# Editing a nanobody against a Corynebacterium phospholipase

The starting design is a 117-residue nanobody, modelled with its three binding loops (CDR1, CDR2 and CDR3) against a largely helical, hydrophobic surface of a Corynebacterium phospholipase. Nothing here has been made or tested: every structure and binding outcome is computed.

Target sequence: MIYSLETRDMPGYGNWCGPGHSGPGAPINTLDSLCQKHDKCYGSRGYFACSCDRELVQGIRKNRGKFNGVGENAMALAIATYFNSALCNPLA

Starting nanobody: QVQLQESGGGLVQAGGSLRLSCAASGSISSSAFLGWYRQAPGKQRELVAVINDDITLYADSVKGRFTISRDNAKNTVYLQMDSLRPEDTAVYYCNALDPLSGFRQYWGQGTQVTVSS

Structure prediction before any mutation:
Amino acid sequence: MIYSLETRDMPGYGNWCGPGHSGPGAPINTLDSLCQKHDKCYGSRGYFACSCDRELVQGIRKNRGKFNGVGENAMALAIATYFNSALCNPLA
Amino acid sequence: QVQLQESGGGLVQAGGSLRLSCAASGSISSSAFLGWYRQAPGKQRELVAVINDDITLYADSVKGRFTISRDNAKNTVYLQMDSLRPEDTAVYYCNALDPLSGFRQYWGQGTQVTVSS
Repeated sequence: MIYSLETRDMPGYGNWCGPGHSGPGAPINTLDSLCQKHDKCYGSRGYFACSCDRELVQGIRKNRGKFNGVGENAMALAIATYFNSALCNPLA
Repeated sequence: QVQLQESGGGLVQAGGSLRLSCAASGSISSSAFLGWYRQAPGKQRELVAVINDDITLYADSVKGRFTISRDNAKNTVYLQMDSLRPEDTAVYYCNALDPLSGFRQYWGQGTQVTVSS
């Protein structure tokens, strides 16, 4: 039940998705750019902020047509599934 | 803790069909992503198809020819492969990814599919 401060349970993907993936460097694709926004959101609002997780999930849903190939699409859906159910801080 | 076992591979002529099965043992969430990957000699392993509760996704190279499906009562996923081509020759691996168990991945040992002309 111990979660890391950088969504440690999520696998690493691109430059910004998952543990140890907090840049530097530009996002490599649309999903990675959404992960970057989420990482920065935690930086400004606090780790595990529910509002940040909601924005990531909403961003994935909004950008469904912009993911390239089956791999990016599958990872985007898995990330949305995780954060849609993850425990978070509702006061942020 | 989760074991995946593929079956149904074999030798088939171009234009033919095969149905692969992947039986899972152990606890897998109903929201887990179940998928098929393949690896041809000298190539990287590539995702072919994936299914969860709501969505199926396919690699462009197999759309319209392959169909992934799931039988939740048997904890089994299938890959129906129609209109097979020699370039579909590969070892096919079953994979489970469970976002709700910390993104753990489980892999089968693979089943060989060989498509002859």

Numbering runs sequentially along each chain, without an antibody scheme. Phe33 in CDR1 rests on the target's Leu77 and Ala78. In CDR2, Ile55 meets the target's Leu77, and Leu57 covers its Asn73, Ala74 and Leu77. Ala59 and framework Leu47 sit against the target's Val70. In CDR3, Pro99 lies on the target's Ala78, Thr81 and Tyr82, while Phe103 bridges from its loop residues Met10 and Pro11 to Ala78, Ile79 and Tyr82.

Each variant carries two nanobody edits and is compared with the running best, initially the starting design.

1. Before Phe33 to His and Leu100 to Gln go on the order sheet, are they predicted to hurt binding? Result: Yes, badly, and the variant is dropped. Phe33 covers the target's Leu77 and Ala78, and Leu100 in CDR3 grazes its Thr81, Tyr82 and Ser85. With both made more polar, no reliable binding position emerges. Lost hydrophobic packing is a plausible cause.

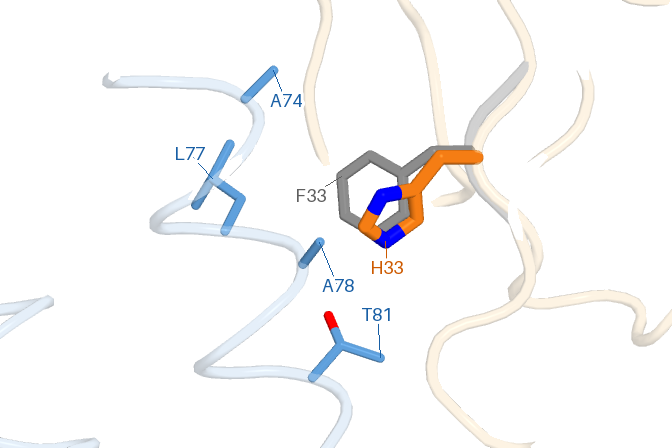
Phe33 to His, overlaid on the earlier pose near the target's Leu77 and Ala78, with the old side chain gray, the new one orange and target residues blue. In every panel, a dashed line is a polar contact in that particular model; the discussion ignores those that don't recur across predictions.

2. Is the variant with Ser31 to Lys and Asn52 to Gln worth pursuing? Result: Yes, it is predicted to bind better and becomes the running best. Neither original residue holds a steady contact. Now Lys31 in CDR1 brushes the target's Thr81, and Gln52 in CDR2 hydrogen-bonds to it. Glutamine is one carbon longer than asparagine, which probably brings its amide within reach.

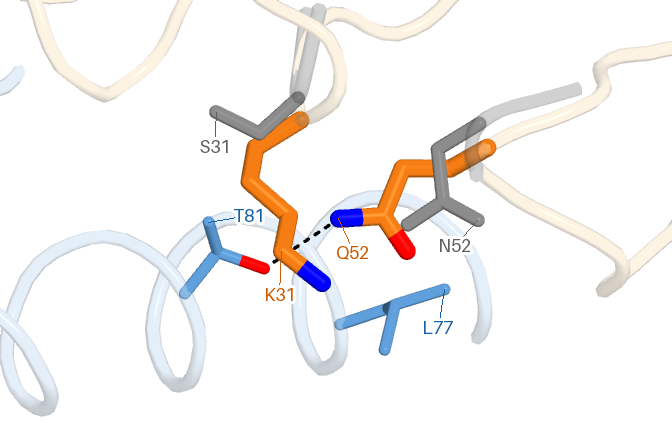
Asn52 to Gln and Ser31 to Lys, with the target's Leu77 and Thr81.

3. Which way do Phe33 to Ile and Gln52 to Asn shift predicted affinity? Result: Downward, so the running best stands. Ile33 still covers the target's Leu77 and Ala78, but Asn52 gives up the Thr81 hydrogen bond and lies against Leu77. Elsewhere, Leu57 loses the target's Ala74, while Ala59 gains its Val70 and Leu100 its Ser85. The missing hydrogen bond is a likely cost, though isoleucine may contribute.

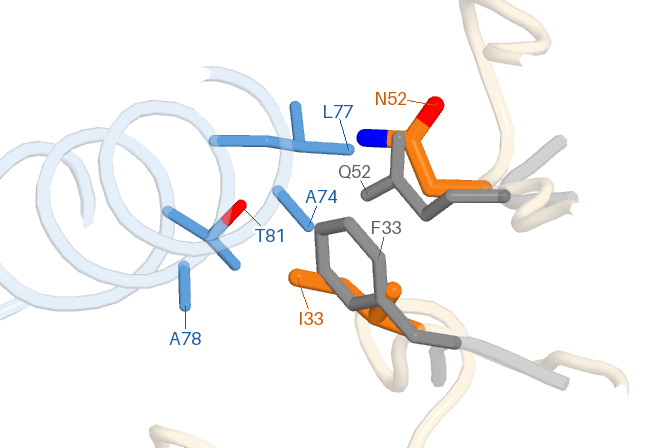
Phe33 to Ile and Gln52 to Asn, with the target's Ala74, Leu77, Ala78 and Thr81.

4. Are Ile28 to Leu and Ser101 to Arg expected to harm binding? Result: No, predicted binding improves, and both edits carry forward. Neither position 28 in CDR1 nor 101 in CDR3 steadily touches the target, before or after. Lys31 does settle more firmly against the target's Thr81. The loops may shift subtly, but the contacts leave the gain largely unexplained.

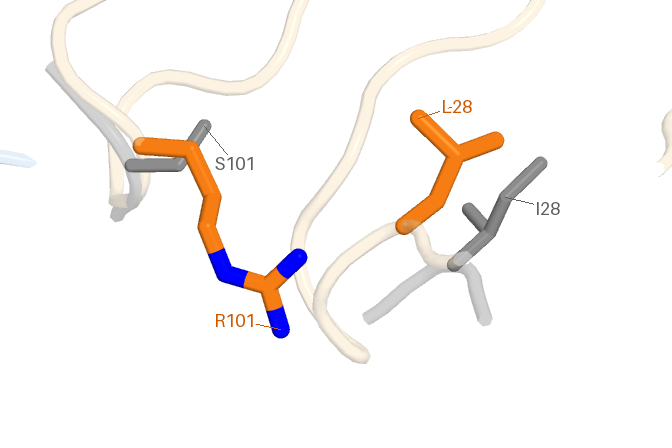
Ile28 to Leu and Ser101 to Arg, with no target residue close enough to be drawn.

5. Does the variant with Leu57 to Tyr and Pro99 to Ile deserve a follow-up? Result: No, it is predicted to bind worse and is set aside. Tyr57 keeps the target's Asn73 but trades Ala74 for Leu77. Ile99 meets the same target residues as proline: Ala78, Thr81 and Tyr82. Phe33 gains the target's Ala74, while Phe103 loses its Ala78. Tyrosine's bulk or the loss of proline's rigidity may disturb the fit.

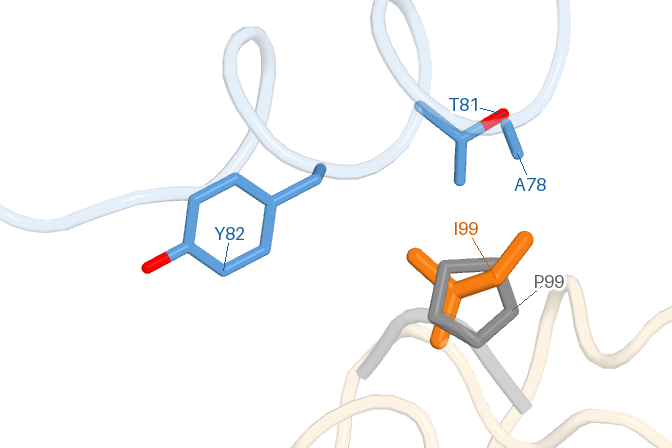
Pro99 to Ile, with the target's Ala78, Thr81 and Tyr82.

6. In which direction do Phe33 to Tyr and Phe103 to Gln move affinity? Result: Sharply downward in the prediction, and neither is kept. Phe33 sits on the target's Leu77 and Ala78, and Phe103 on its Met10, Pro11, Ala78 and Tyr82. The variant has no dependable docking arrangement. Both edits bring polar groups to mostly nonpolar surfaces, where shedding water would probably be costly.

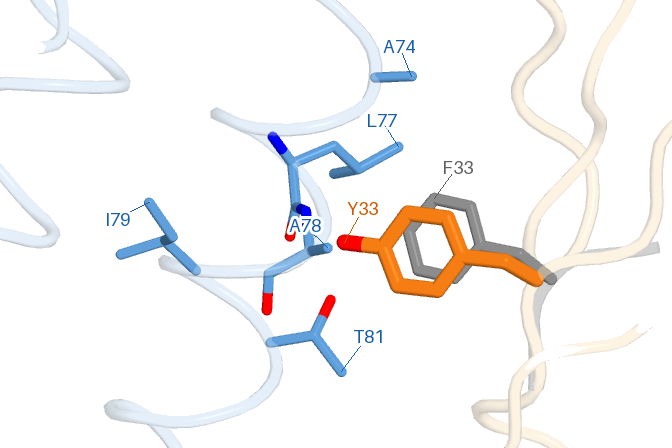
Phe33 to Tyr, overlaid on the earlier pose near the target's Ala74, Leu77 and Ala78.

7. Before ordering Phe33 to Leu and Val50 to Thr, should we expect weaker binding? Result: No, the pair is predicted to help, giving a new running best. Leu33 retains the target's Leu77 and Ala78 and adds Ala74. In CDR2, Thr50 only skims the target's Ala74, as valine does. A smaller, flexible hydrophobic side chain may nestle better against the helix, although threonine's share cannot be separated.

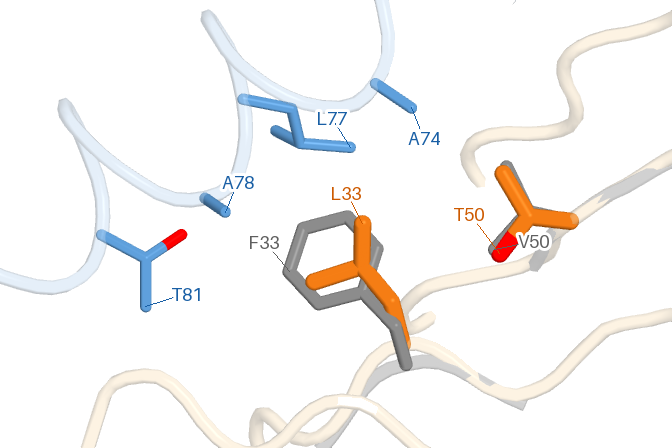
Phe33 to Leu and Val50 to Thr, with the target's Ala74, Leu77, Ala78 and Thr81.

8. Is the variant with Ala59 to Val and Leu100 to Lys worth taking further? Result: No, predicted binding is far worse, and it is discarded. In the running best, Ala59 lightly touches the target's Val70 and Leu100 rests on its Thr81. The variant cannot be placed with confidence. Valine may crowd one edge of the interface, while lysine adds charge at the other.

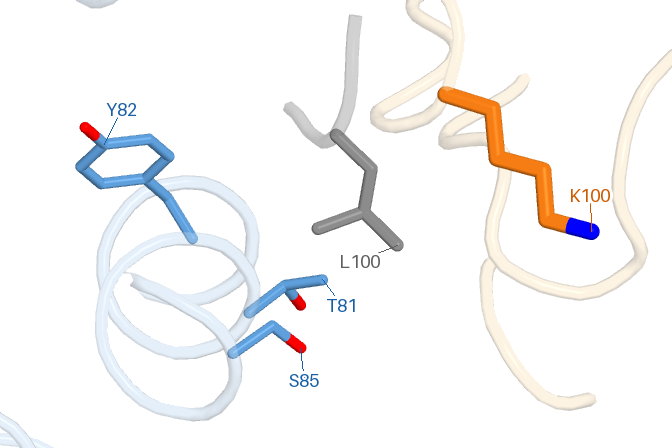
Leu100 to Lys, overlaid on the earlier pose near the target's Thr81, Tyr82 and Ser85.

9. Where do Leu97 to Ile and Phe103 to Glu, both in CDR3, send predicted affinity? Result: Far downward, leaving the running best unchanged. Leu97 only grazes the target's Ala78, whereas Phe103 spans its Met10, Pro11, Ala78 and Tyr82. No convincing complex remains. A carboxylate is a poor chemical match for that hydrophobic site, but the branching change at 97 could also matter.

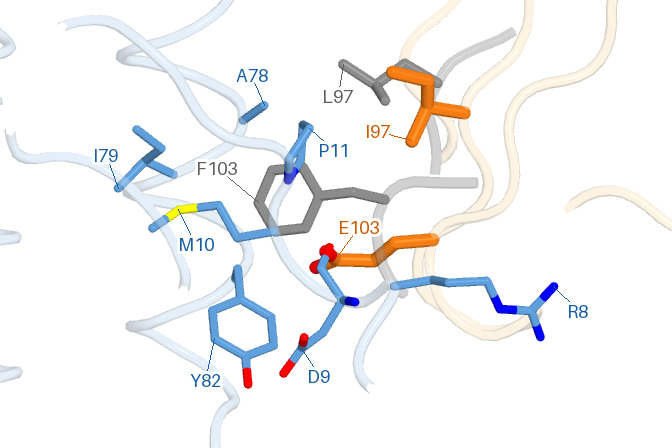
Phe103 to Glu and Leu97 to Ile, overlaid on the earlier pose near the target's Met10, Pro11, Ala78 and Tyr82.

10. Would ordering Pro99 to Val with Leu100 to Lys cost binding? Result: Yes, predicted binding suffers, so neither stays. Val99 preserves proline's contacts with the target's Ala78, Thr81 and Tyr82. Lys100 exchanges packing on the target's Thr81 for a hydrogen bond to its Ser85, and Leu33 loses its Ala74. The new bond evidently does not offset the other changes. Since this variant still docks, Lys100 alone is unlikely to explain variant 8.

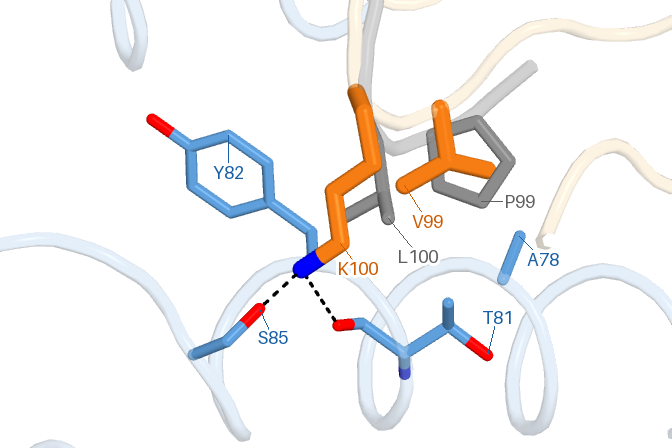
Pro99 to Val and Leu100 to Lys, with the target's Ala78, Thr81, Tyr82 and Ser85.

11. Is the variant with Lys31 to Arg and Leu57 to Lys a lead to pursue? Result: No, it is predicted to bind much worse and is dropped. Lys31 leans on the target's Thr81, and Leu57 on its Asn73 and Ala74. After the edits, the nanobody's position is uncertain. Arginine preserves the charge at 31, so the new charge against uncharged residues at 57 seems the likelier problem.

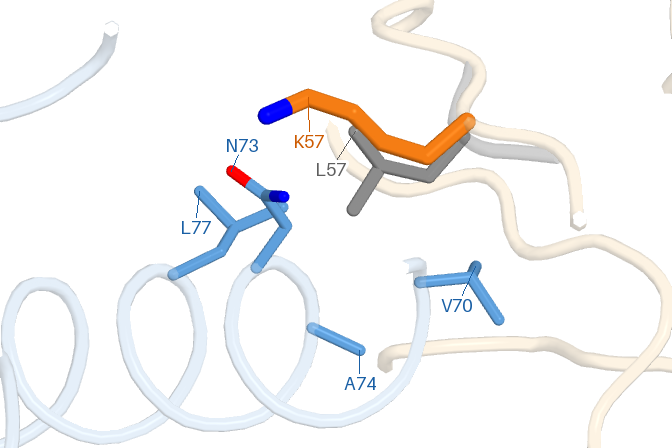
Leu57 to Lys, overlaid on the earlier pose near the target's Val70, Asn73, Ala74 and Leu77.

12. Which way does affinity go with Leu97 to Tyr and Phe103 to Gly? Result: Steeply down in the model, and the running best holds. Glycine removes the ring that covers the target's Met10, Pro11, Ala78 and Tyr82, and no trustworthy pose is found. A new ring at 97, near the target's Ala78, apparently cannot substitute and may itself crowd the site.

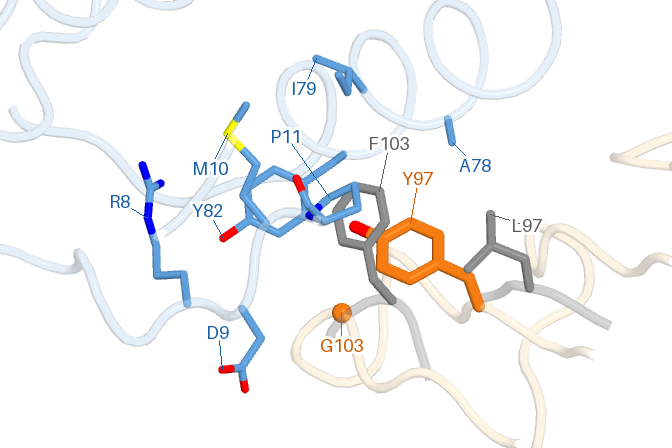
Phe103 to Gly and Leu97 to Tyr, with the target's Met10, Pro11, Ala78 and Tyr82.

13. Before Leu33 to Phe and Gln52 to Asn join the order, are they expected to hurt binding? Result: Yes, predicted binding falls a long way, and both reversions are rejected. Phe33 holds the target's Leu77 and Ala78 but misses Ala74. Asn52 loses both of glutamine's contacts, packing on the target's Leu77 and hydrogen bonding to its Thr81. This supports the Leu33 and Gln52 pair without dividing the credit.

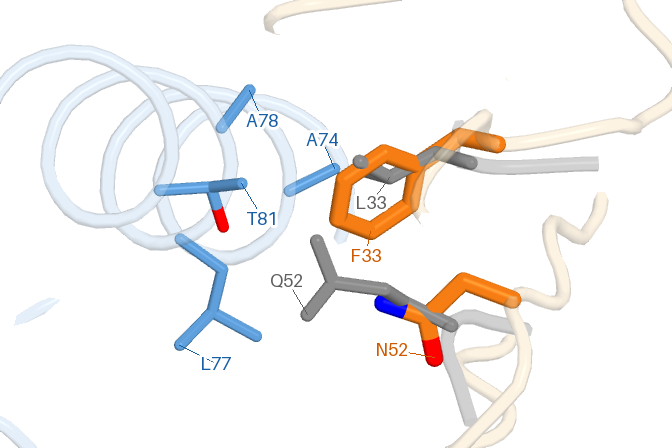
Leu33 to Phe and Gln52 to Asn, with the target's Ala74, Leu77, Ala78 and Thr81.

14. Does the variant with Leu33 to Arg and Thr50 to Ser merit more work? Result: No, its computed binding is far poorer, so it is set aside. Leu33 fits against the target's Ala74, Leu77 and Ala78, with Thr50 just reaching Ala74. The variant finds no reliable placement. Serine removes only a methyl group, so arginine's bulk and charge on this nonpolar patch are the stronger suspects.

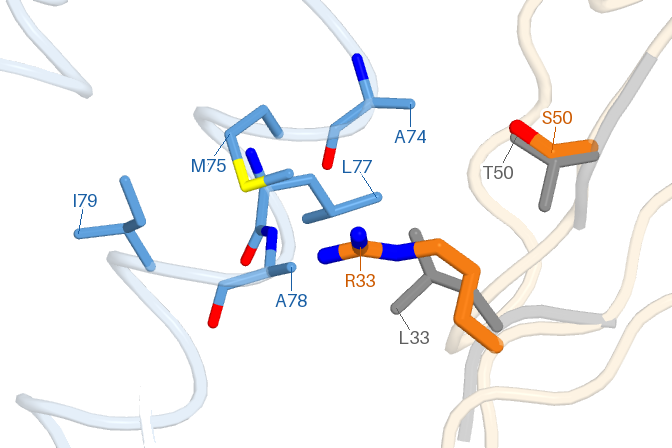
Leu33 to Arg and Thr50 to Ser, overlaid on the earlier pose near the target's Ala74, Leu77 and Ala78.

15. How do Leu57 to His and Leu97 to Ile shift predicted affinity? Result: Strongly downward, and neither carries forward. Leu57 covers the target's Asn73 and Ala74, and Leu97 skims its Ala78. The edited nanobody has no well-defined pose. Histidine may pack less well than leucine, but Ile97 also appears in variant 9, so this modest-looking edit cannot be assumed harmless.

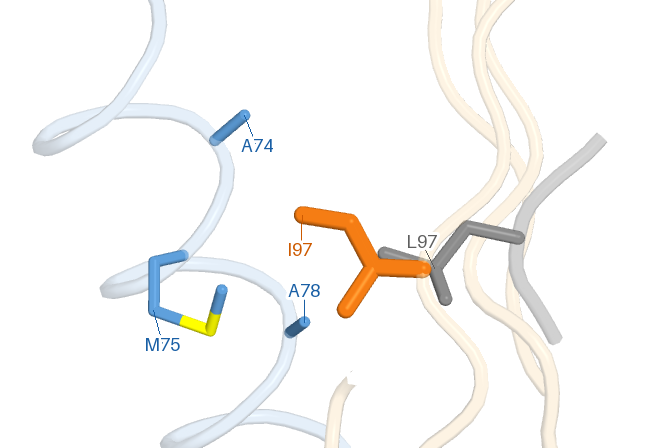
Leu97 to Ile, with the target's Ala74, Met75 and Ala78.

16. If Pro99 to Tyr and Phe103 to Ile go on the order sheet, is binding likely to suffer? Result: Yes, severely in the prediction, so the running best stays. Both original residues touch the target's Ala78 and Tyr82, and the variant docks without confidence. Tyrosine may be too large for proline's place, while isoleucine, though hydrophobic, may be too small to bridge to the target's Met10 and Pro11.

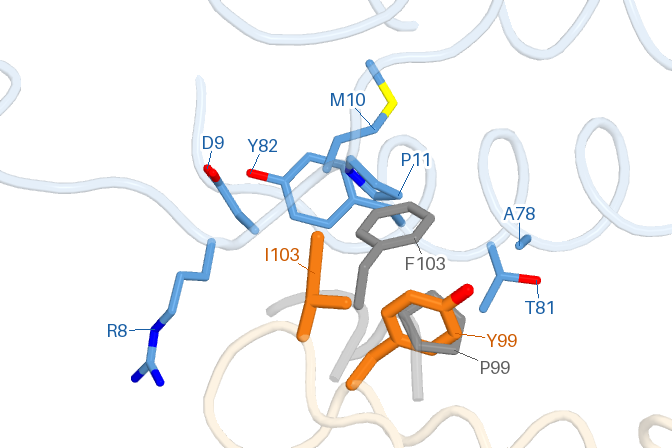
Phe103 to Ile and Pro99 to Tyr, overlaid on the earlier pose near the target's Met10, Pro11, Thr81 and Tyr82.

17. Is the variant with Leu97 to Arg and Pro99 to Lys worth pursuing? Result: No, it is predicted to bind far worse and is not kept. Leu97 borders the target's Ala78, and Pro99 lies across its Ala78, Thr81 and Tyr82. No credible bound arrangement appears. Two long, positively charged side chains probably suit this uncharged surface poorly.

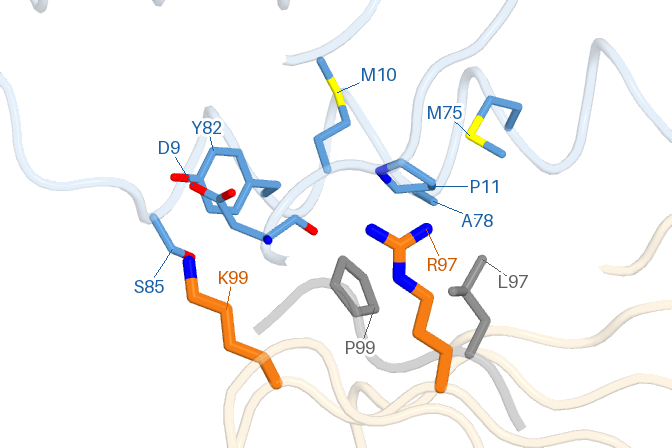
Leu97 to Arg and Pro99 to Lys, overlaid on the earlier pose near the target's Ala78, Tyr82 and Ser85.

The overall best is variant 7, which carries Ile28 to Leu, Ser31 to Lys, Phe33 to Leu, Val50 to Thr, Asn52 to Gln and Ser101 to Arg. It is predicted to bind far better than the start, with moderate confidence in the modelled interface.

Final nanobody: QVQLQESGGGLVQAGGSLRLSCAASGSLSSKALLGWYRQAPGKQRELVATIQDDITLYADSVKGRFTISRDNAKNTVYLQMDSLRPEDTAVYYCNALDPLRGFRQYWGQGTQVTVSS

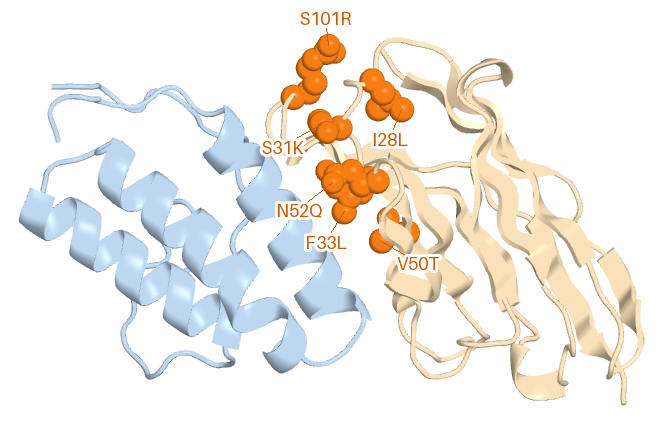
The whole final complex, with the target pale blue, the nanobody pale orange and side chains that differ from the start as orange spheres.

What does this target want from a binder? The predictions favor hydrophobic cover over its Ala74, Leu77 and Ala78, supplied by leucine at nanobody position 33 and flanked by Ile55 and Leu57, with Leu47 on the target's Val70. They favor an amide long enough to reach the target's Thr81, as Gln52 does, with Lys31 and Leu100 packed alongside. In CDR3, they favor compact, rigid Pro99 on the helix and aromatic Phe103 spanning the target's Met10, Pro11 and Tyr82.

Because edits come in pairs, the warnings for single positions are inferences. The predictions argue against charged or polar side chains at nanobody positions 33, 57, 99 and 103, against shortening Gln52 and against shrinking Phe103. They also favor leaving Leu97 and Ala59 alone, despite their light contacts. Added positive charge is accommodated at 31 and 101, outside the hydrophobic center.